# A nanobody against the arsenic chaperone ArsD

The target was ArsD, an arsenite efflux metallochaperone from an unclassified Fusobacterium: MKKISIFEPPLSNATGGCGVIVNPELLRITGIISALRNKGIEAERYNYVIDFKKFEENSIVKDFIEKNGVEKLPLVLVEDKIVKAGGYPTKEEILEWLGVSEEF

The starting binder was a nanobody of 120 residues: QVQLQESGGGLVQPGGSLRLSCAASGSIGRVLGVGWYRQTPGNQRELVATIDSFNYKKYADSLKGRFTISRENAENTVYLQMNSLKPEDTAIYYCKYVVVDEDNNELDYWGQGTQVTVSS

Backbone model:
């Protein structure tokens, strides 16, 4: 079964984050990832600050950030292939990429 | 605690070059990125250039390739090569390190600044 990985930007104060802006996309993707895992699908999220080693060891991710910067994250990979950059995936996109026609 | 030493500023004629350096010392956590900023009296600091952990470089649009940021990992030092200097480049230049401490907090450290003066 295919693996999906999401490489996420820092939750940094670079734009004034002492007051954390609640991002509805983070709530939505948390639910989608939980649902995928409940179905036995390998789904991972990596944070640039907390999981830096995961970014560093992946040459595709490293090359992407070197060329585009962290502002072009999140980066979505399926089986080591970039399928989306600059936004979190929808449920429909994930189903298409994984080749799963089953509803959640 | 990170301590920053900026150097390389001074007085230069138009068309000349300077190389600024910013050496970081102390308990240097993981560096997310380093930037150079400049400030003239009565104005806010403005971005000049940044370089991140993966060598992504970003420059202020107005510099048009006259400045180059680079990093020497072995020396924990970041440089700003400034070519074709103009009187409008006269400013105090500051480096900023963005680091991650042991608790995964992002922290900003600023240098004291180095004066660059381009005579007319």
């Amino acid at each position: 079964m295919k693996k999906i990985s999401i490489f996420e930007p820092p939750l940094s104060n670079a734009t004034g984050g002492c007051g954390v802006i609640v991002n509805p996309e983070l709530l939505r993707i948390t639910g989608i990832i939980s649902a995928l895992r409940n179905k036995g699908i390998e789904a991972e999220r990596y944070n640039y600050v907390i999981d830096f080693k995961k970014f560093e060891e992946n040459s595709i991710v490293k090359d992407f950030i070197e060329k585009n910067g962290v502002e072009k994250l999140p980066l979505v990979l399926v089986e080591d292939k970039i399928v989306k950059a600059g936004g979190y995936p929808t449920k429909e996109e994930i189903l298409e990429w994984l080749g799963v026609s089953e509803e959640f | 605690q990170v301590q920053l030493q900026e150097s390389g500023g001074g007085l230069v004629q138009p068309g000349g070059s300077l190389r600024l350096s910013c050496a970081a010392s102390g308990s240097i956590g993981r560096v997310l990125g380093v930037g150079w900023y400049r400030q003239t009296p009565g104005n806010q600091r403005e971005l000049v250039a940044t370089i991140d952990s993966f060598n992504y470089k970003k420059y202020a649009d107005s510099l048009k390739g006259r400045f180059t940021i680079s990093r020497e990992n072995a020396e924990n030092t970041v440089y700003l090569q400034m070519n074709s200097l103009k009187p409008e480049d006269t400013a105090i230049y500051y480096c900023k390190y963005v680091v991650v401490d042991e608790d995964n907090n992002e922290l900003d450290y600023w240098g004291q600044g180095t004066q660059v003066t381009v005579s007319s």

Let's look at the site, numbering each chain sequentially rather than by an antibody scheme. On the target, a loop carrying Tyr48, Val49 and Ile50 led into a helical region running from Phe52 to Asn68, followed by a loop with Gly69, Val70 and Glu71. The binder met this surface with all three of its binding loops: Arg30 and Leu32 in CDR1, Ser53, Phe54 and Tyr56 in CDR2, and Val100 and Glu106 in CDR3.

Every structure and outcome here was predicted by computer, and none was checked by experiment. Each variant was built on the best design so far, which I'll call the baseline, and compared with it.

## The helical face and its edges

We begin with the binder's Phe54→Trp, which was predicted to diminish affinity. Phe54 had been nestled among the target's Tyr48, Phe52, Phe55, Glu56, Lys62, Ile65 and Glu66, where aromatic rings and the carbon stretches of charged side chains suited a nonpolar ring. With tryptophan, no reliable binding pose emerged. The larger double ring may simply not have fitted.

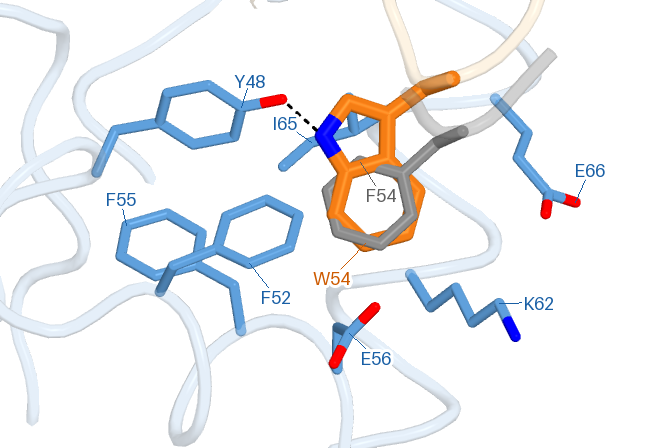
Phe54→Trp among the target's Tyr48, Phe52, Phe55 and Ile65, with the old side chain in gray, the new one in orange and target residues in blue. Here and below, any dashes link polar atoms that lie close in one sampled model; the text counts only contacts that most of the models share.

As for Arg30→Leu in CDR1, that variant was expected to bind more loosely than the baseline. Arginine had done two jobs, hydrogen bonding to the backbone of the target's Val49 and lying against its Phe52. Leucine is shorter and has no side-chain donor, which could explain why the complex no longer settled into a clear arrangement.

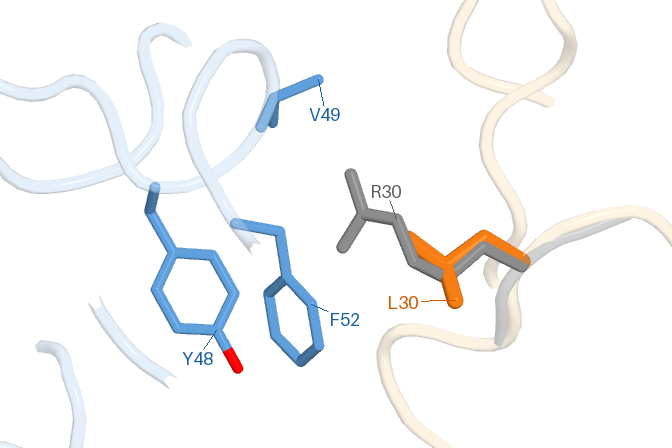
Arg30→Leu laid onto the earlier design's pose, beside the target's Tyr48, Val49 and Phe52.

Following Tyr56→Ser in CDR2, the modelled binding was worse than the baseline's. Tyrosine had covered the target's Glu66, Lys67, Asn68 and Gly69, where the helix gives way to a loop. The variant's placement was uncertain. Serine keeps a hydroxyl but loses the ring, so I suspect the broad, flat surface was what mattered.

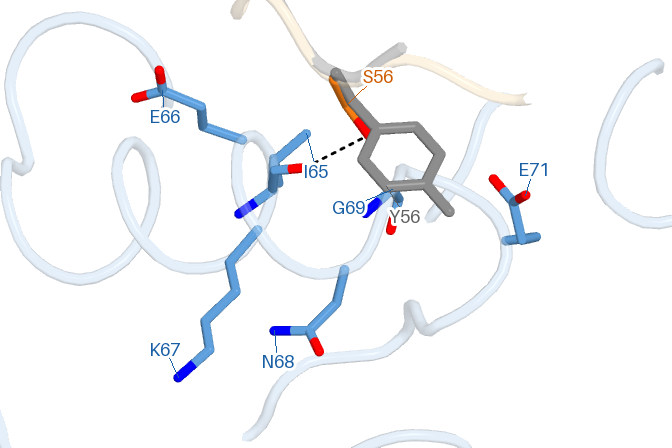
Tyr56→Ser beside the target's Glu66, Lys67, Asn68 and Gly69.

Predicted affinity after Phe54→Leu together with Glu106→Ser was reduced. Leucine offered the target's aromatic cluster a smaller, branched group, while serine shortened a CDR3 side chain that had rested on the target's Val49. No dependable pose remained, and we can't divide the loss between the two substitutions.

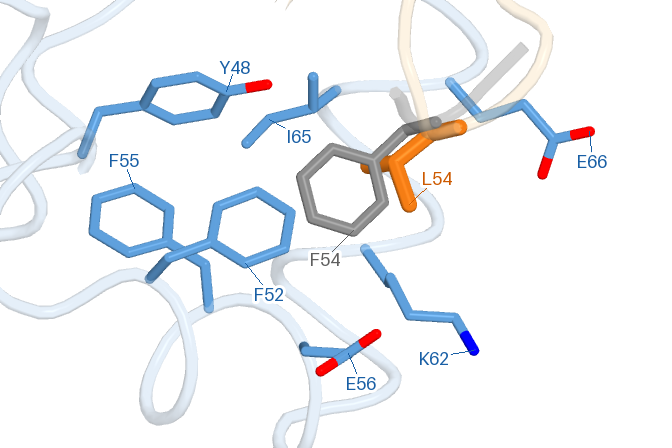
Phe54→Leu laid onto the earlier design's pose, among the target's Tyr48, Phe52, Phe55 and Ile65.

Ser53→Ala in the binder strengthened the computed binding, and this variant became the baseline. Both serine and alanine lay against the target's Phe52, so a new partner doesn't explain the gain. A methyl group may be more comfortable beside an aromatic ring than a hydroxyl, which prefers water or a hydrogen-bond partner.

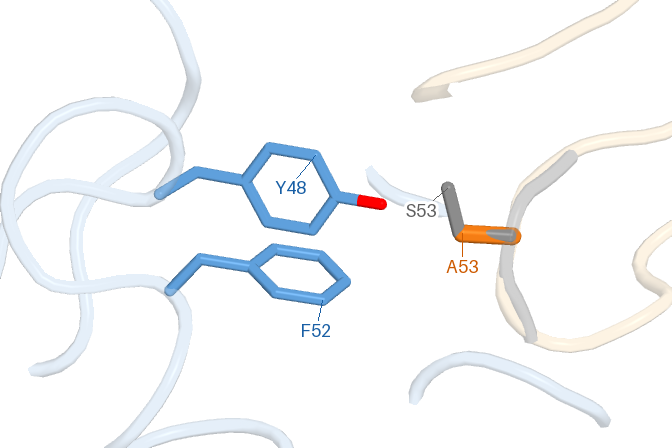
Ser53→Ala next to the target's Tyr48 and Phe52.

With Ala53 in place, Arg30→Thr was predicted to diminish affinity sharply. Arginine's contacts with the target's Val49 and Phe52 gave way to an ill-defined complex. Threonine can donate a hydrogen bond, but only close to its own backbone. Taken with leucine, this suggested that the position needed arginine's reach.

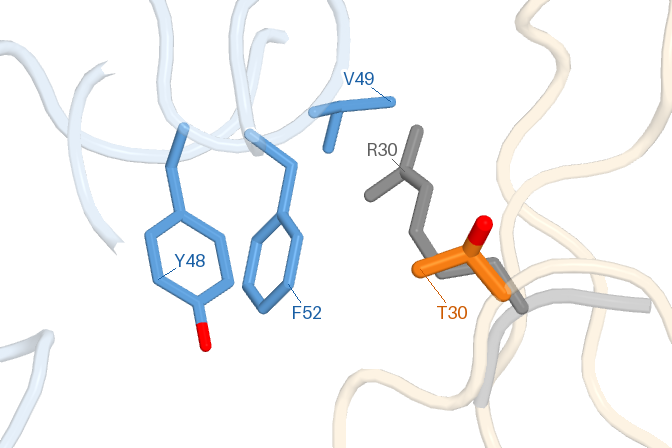
Arg30→Thr near the target's Tyr48, Val49 and Phe52.

Turning to Tyr56→Met with Asn104→Gly, this pair was expected to bind far more loosely. Methionine put a flexible chain where the ring had covered the target's Glu66 through Gly69. Glycine removed a CDR3 side chain that had only grazed the target's Val49 and Ile50. The binder had no convincing pose, and this variant alone couldn't tell us which change was responsible.

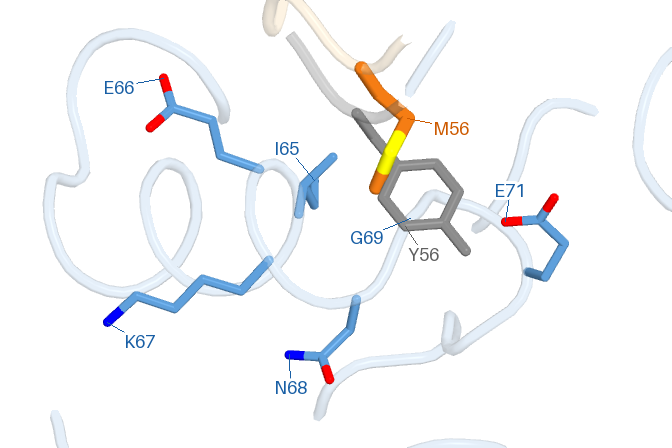
Tyr56→Met beside the target's Glu66, Lys67, Asn68 and Gly69.

Following Phe54→Lys, the target was predicted to be bound much less well. In this baseline, the ring still sat against the target's Tyr48, Phe52, Phe55, Glu56, Lys62 and Ile65. You might think the nearby glutamate would welcome lysine, but no stable placement was found. Trading a ring for a charged chain in such nonpolar surroundings was probably costly.

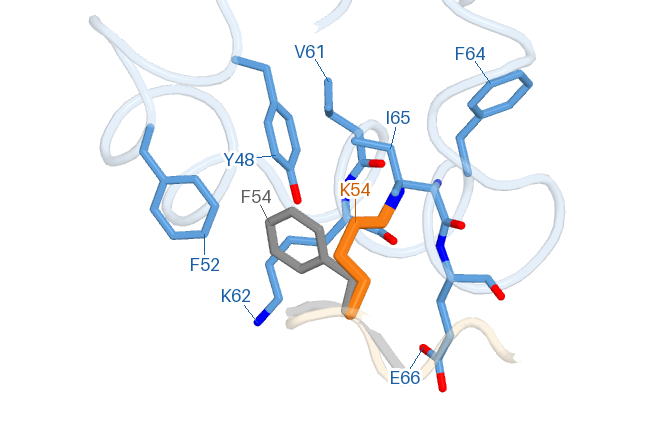
Phe54→Lys laid onto the earlier design's pose, near the target's Tyr48, Phe52, Lys62, Ile65 and Glu66.

Computed affinity after Phe54→Leu with Asp108→Gly was greatly reduced. Asp108, in CDR3, had no lasting contact with the target, whereas Phe54 had been surrounded by it, and the variant's pose was unresolved. That made leucine the natural suspect, although a glycine could also have loosened CDR3, and neither substitution was tested alone.

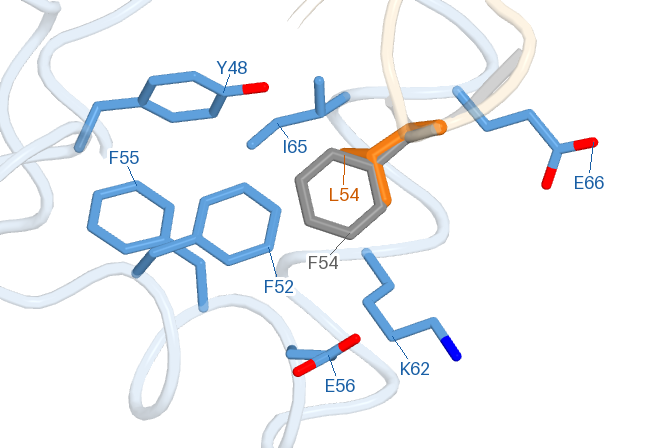
Phe54→Leu laid onto the earlier design's pose, with the target's Tyr48, Phe52, Phe55 and Ile65.

## The loops around the target's Val49

Glu106→Pro in the binder greatly weakened the modelled binding. Glutamate had leaned on the target's Val49, and with proline the complex could not be placed reliably. Proline restricts the backbone and removes its amide hydrogen, so the cost may have come from reshaping CDR3 as well as from losing that contact.

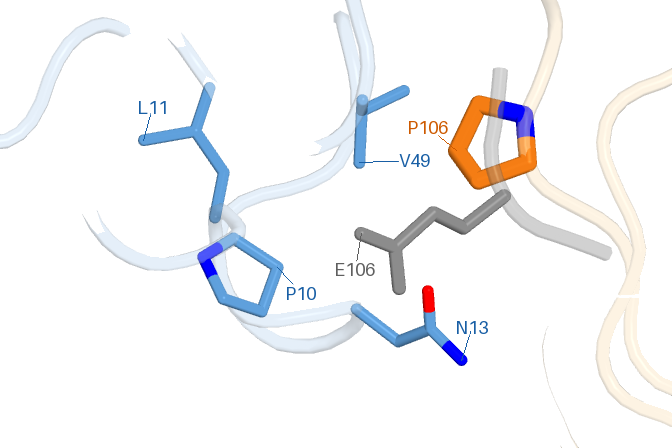
Glu106→Pro laid onto the earlier design's pose, near the target's Pro10, Leu11, Asn13 and Val49.

Arg30→Gly with Phe54→Met was predicted to cut affinity severely. Glycine left no side chain to reach the target's Val49 backbone or Phe52, and methionine put no ring in the aromatic cluster. No clear binding mode survived. Both positions had been sensitive on their own, so either could have contributed.

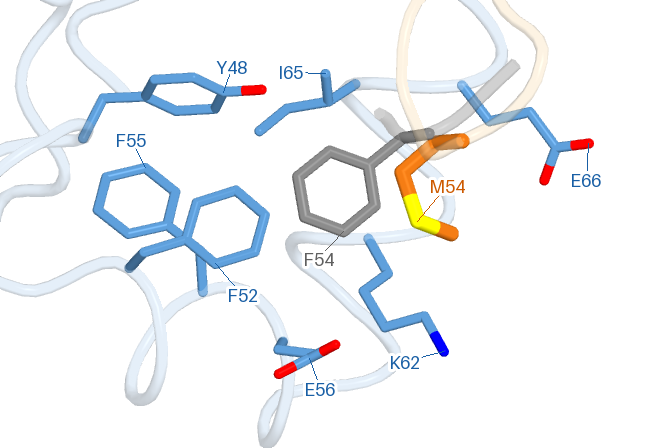
Phe54→Met laid onto the earlier design's pose, among the target's Tyr48, Phe52, Phe55 and Ile65.

As for Asn104→Gly by itself, the variant was expected to bind more loosely. Asparagine had only brushed the target's Val49 and Ile50, yet its removal left the pose in doubt. Such faint contacts hardly explain that; perhaps glycine made CDR3 too flexible. The loss was smaller than when Tyr56→Met accompanied it, suggesting that methionine had carried a cost of its own.

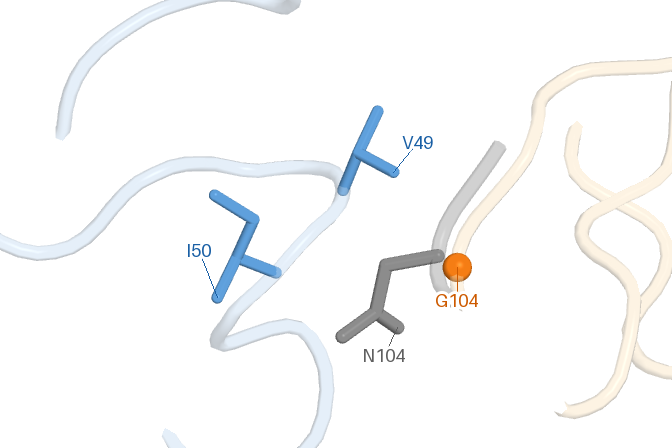
Asn104→Gly beside the target's Val49 and Ile50.

## CDR2 and the neighboring CDR1

Following Asp52→Glu in the binder, the target was predicted to be bound far better, and this variant became the baseline. Aspartate had just skimmed the target's Ile65 and Val70. Glutamate settled against Gly69 and Val70 and formed a hydrogen bond to the Val70 backbone. The charge was the same, so the extra methylene presumably brought the carboxylate within reach of a backbone amide.

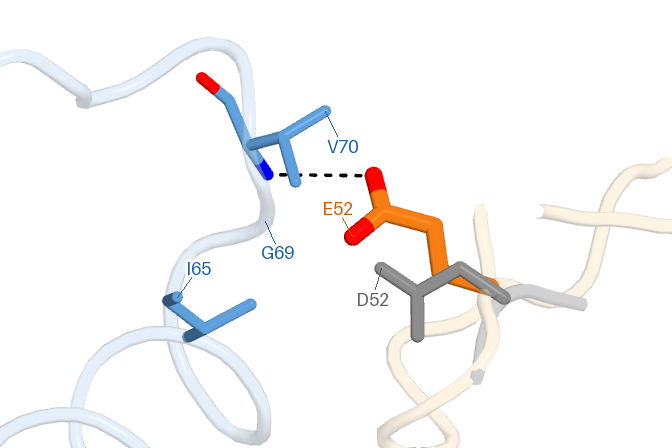
Asp52→Glu near the target's Ile65, Gly69 and Val70.

Predicted affinity after Gly33→Leu with Asn55→Gly was improved, and both were carried into the new baseline. The binder's position 33 had no persistent target contact before or after, and position 55 stayed at the fringe of the target's Glu66. The visible change was next door, where Phe54 regained a contact with Glu66 that it had made in the starting design. Glycine may have eased the CDR2 turn, or leucine may have supported the loops, but we can't credit either alone.

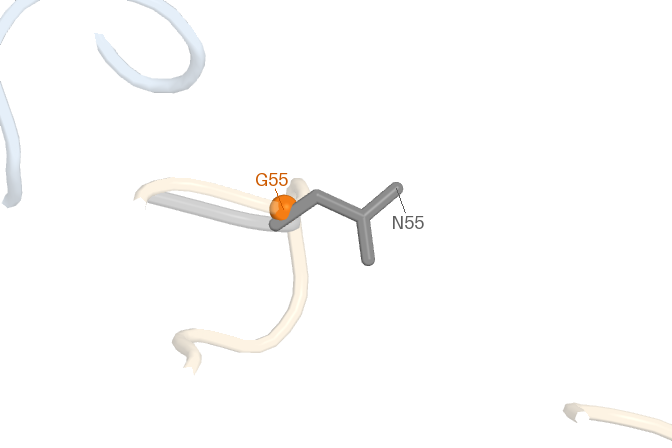
Asn55→Gly, with no target residue close enough to be drawn.

Leu32→Gly with Phe54→Met in the binder strongly weakened the computed binding. Here we did have a pose to inspect. Leucine had rested on the target's Tyr48, whereas glycine only grazed Thr15. Methionine kept most of phenylalanine's neighbors but lost Glu66. Both substitutions thinned the nonpolar surface around Tyr48, a plausible cause, though their shares remained unknown.

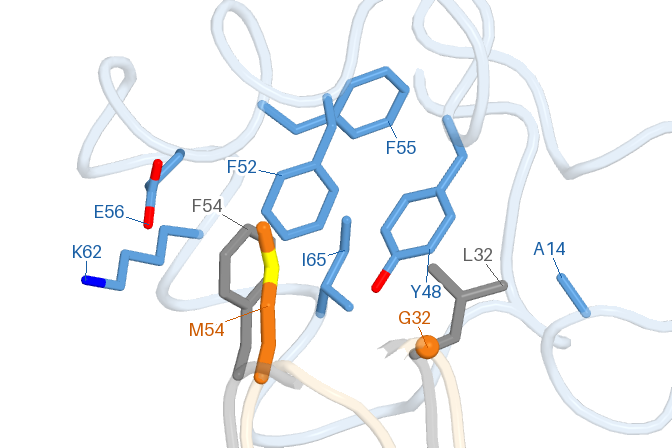
Phe54→Met and Leu32→Gly, with the target's Ala14, Tyr48, Phe52, Phe55 and Ile65.

Gly29→Lys in CDR1 was predicted to leave affinity about where it was, and the baseline was kept. Neither residue engaged the target steadily, so lysine probably faced solvent. The neighboring Arg30 did lose its hydrogen bond to the target's Val49 backbone, which hints that this bond was not the whole reason arginine mattered.

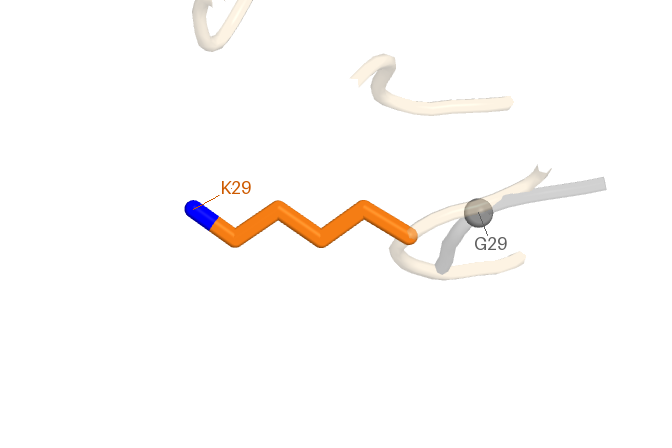
Gly29→Lys, with no target residue near enough to be shown.

With the binder's Glu52→Asp and Ala53→Gly together, binding was expected to be far looser. Aspartate shortened the side chain that had reached the target's Val70 backbone, and glycine removed the methyl group from against the target's Phe52. No trustworthy pose was obtained. The result fitted the earlier preference for glutamate, but it didn't isolate the effect of glycine.

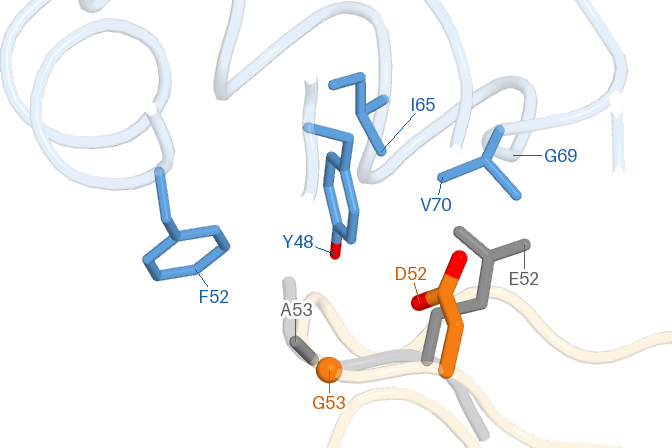
Glu52→Asp and Ala53→Gly, with the target's Tyr48, Phe52, Ile65, Gly69 and Val70.

## The interface as a whole

The best design overall carried Gly33→Leu, Asp52→Glu, Ser53→Ala and Asn55→Gly: QVQLQESGGGLVQPGGSLRLSCAASGSIGRVLLVGWYRQTPGNQRELVATIEAFGYKKYADSLKGRFTISRENAENTVYLQMNSLKPEDTAIYYCKYVVVDEDNNELDYWGQGTQVTVSS

It was predicted to bind far better than the starting nanobody, with a confidently modelled interface. Some unchanged binder residues also had contacts they lacked at the start: Lys58 formed a salt bridge with the target's Glu71, Asn104 sat more fully against Val49, and Glu106 hydrogen bonded to Ser12.

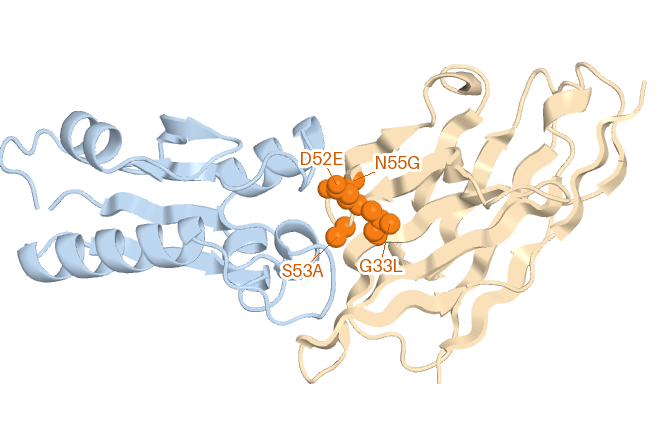
The whole final complex, with the target in pale blue, the binder in pale orange and the side chains that differ from the start as orange spheres.

So what does this target want from a binder? The predictions favored phenylalanine at binder position 54, filling the space among the target's Tyr48, Phe52, Phe55 and Ile65. Beside it, they favored alanine over serine at 53, tyrosine's broad ring at 56, and a glutamate at 52 long enough to reach the target's Val70 backbone. In CDR1, they favored the long arginine at 30, with Leu32 retained against the target's Tyr48. Leu33 and Gly55 helped as a pair, while position 29 tolerated lysine.

The predictions argued against a bulkier or charged residue at 54, and the leucine and methionine variants there also fared worse, though always alongside another change. They likewise disfavored shortening Arg30, removing the ring of Tyr56, and putting glycine at 104 or proline at 106, where even light contact with the target's Val49 did not mean that CDR3 was free to change.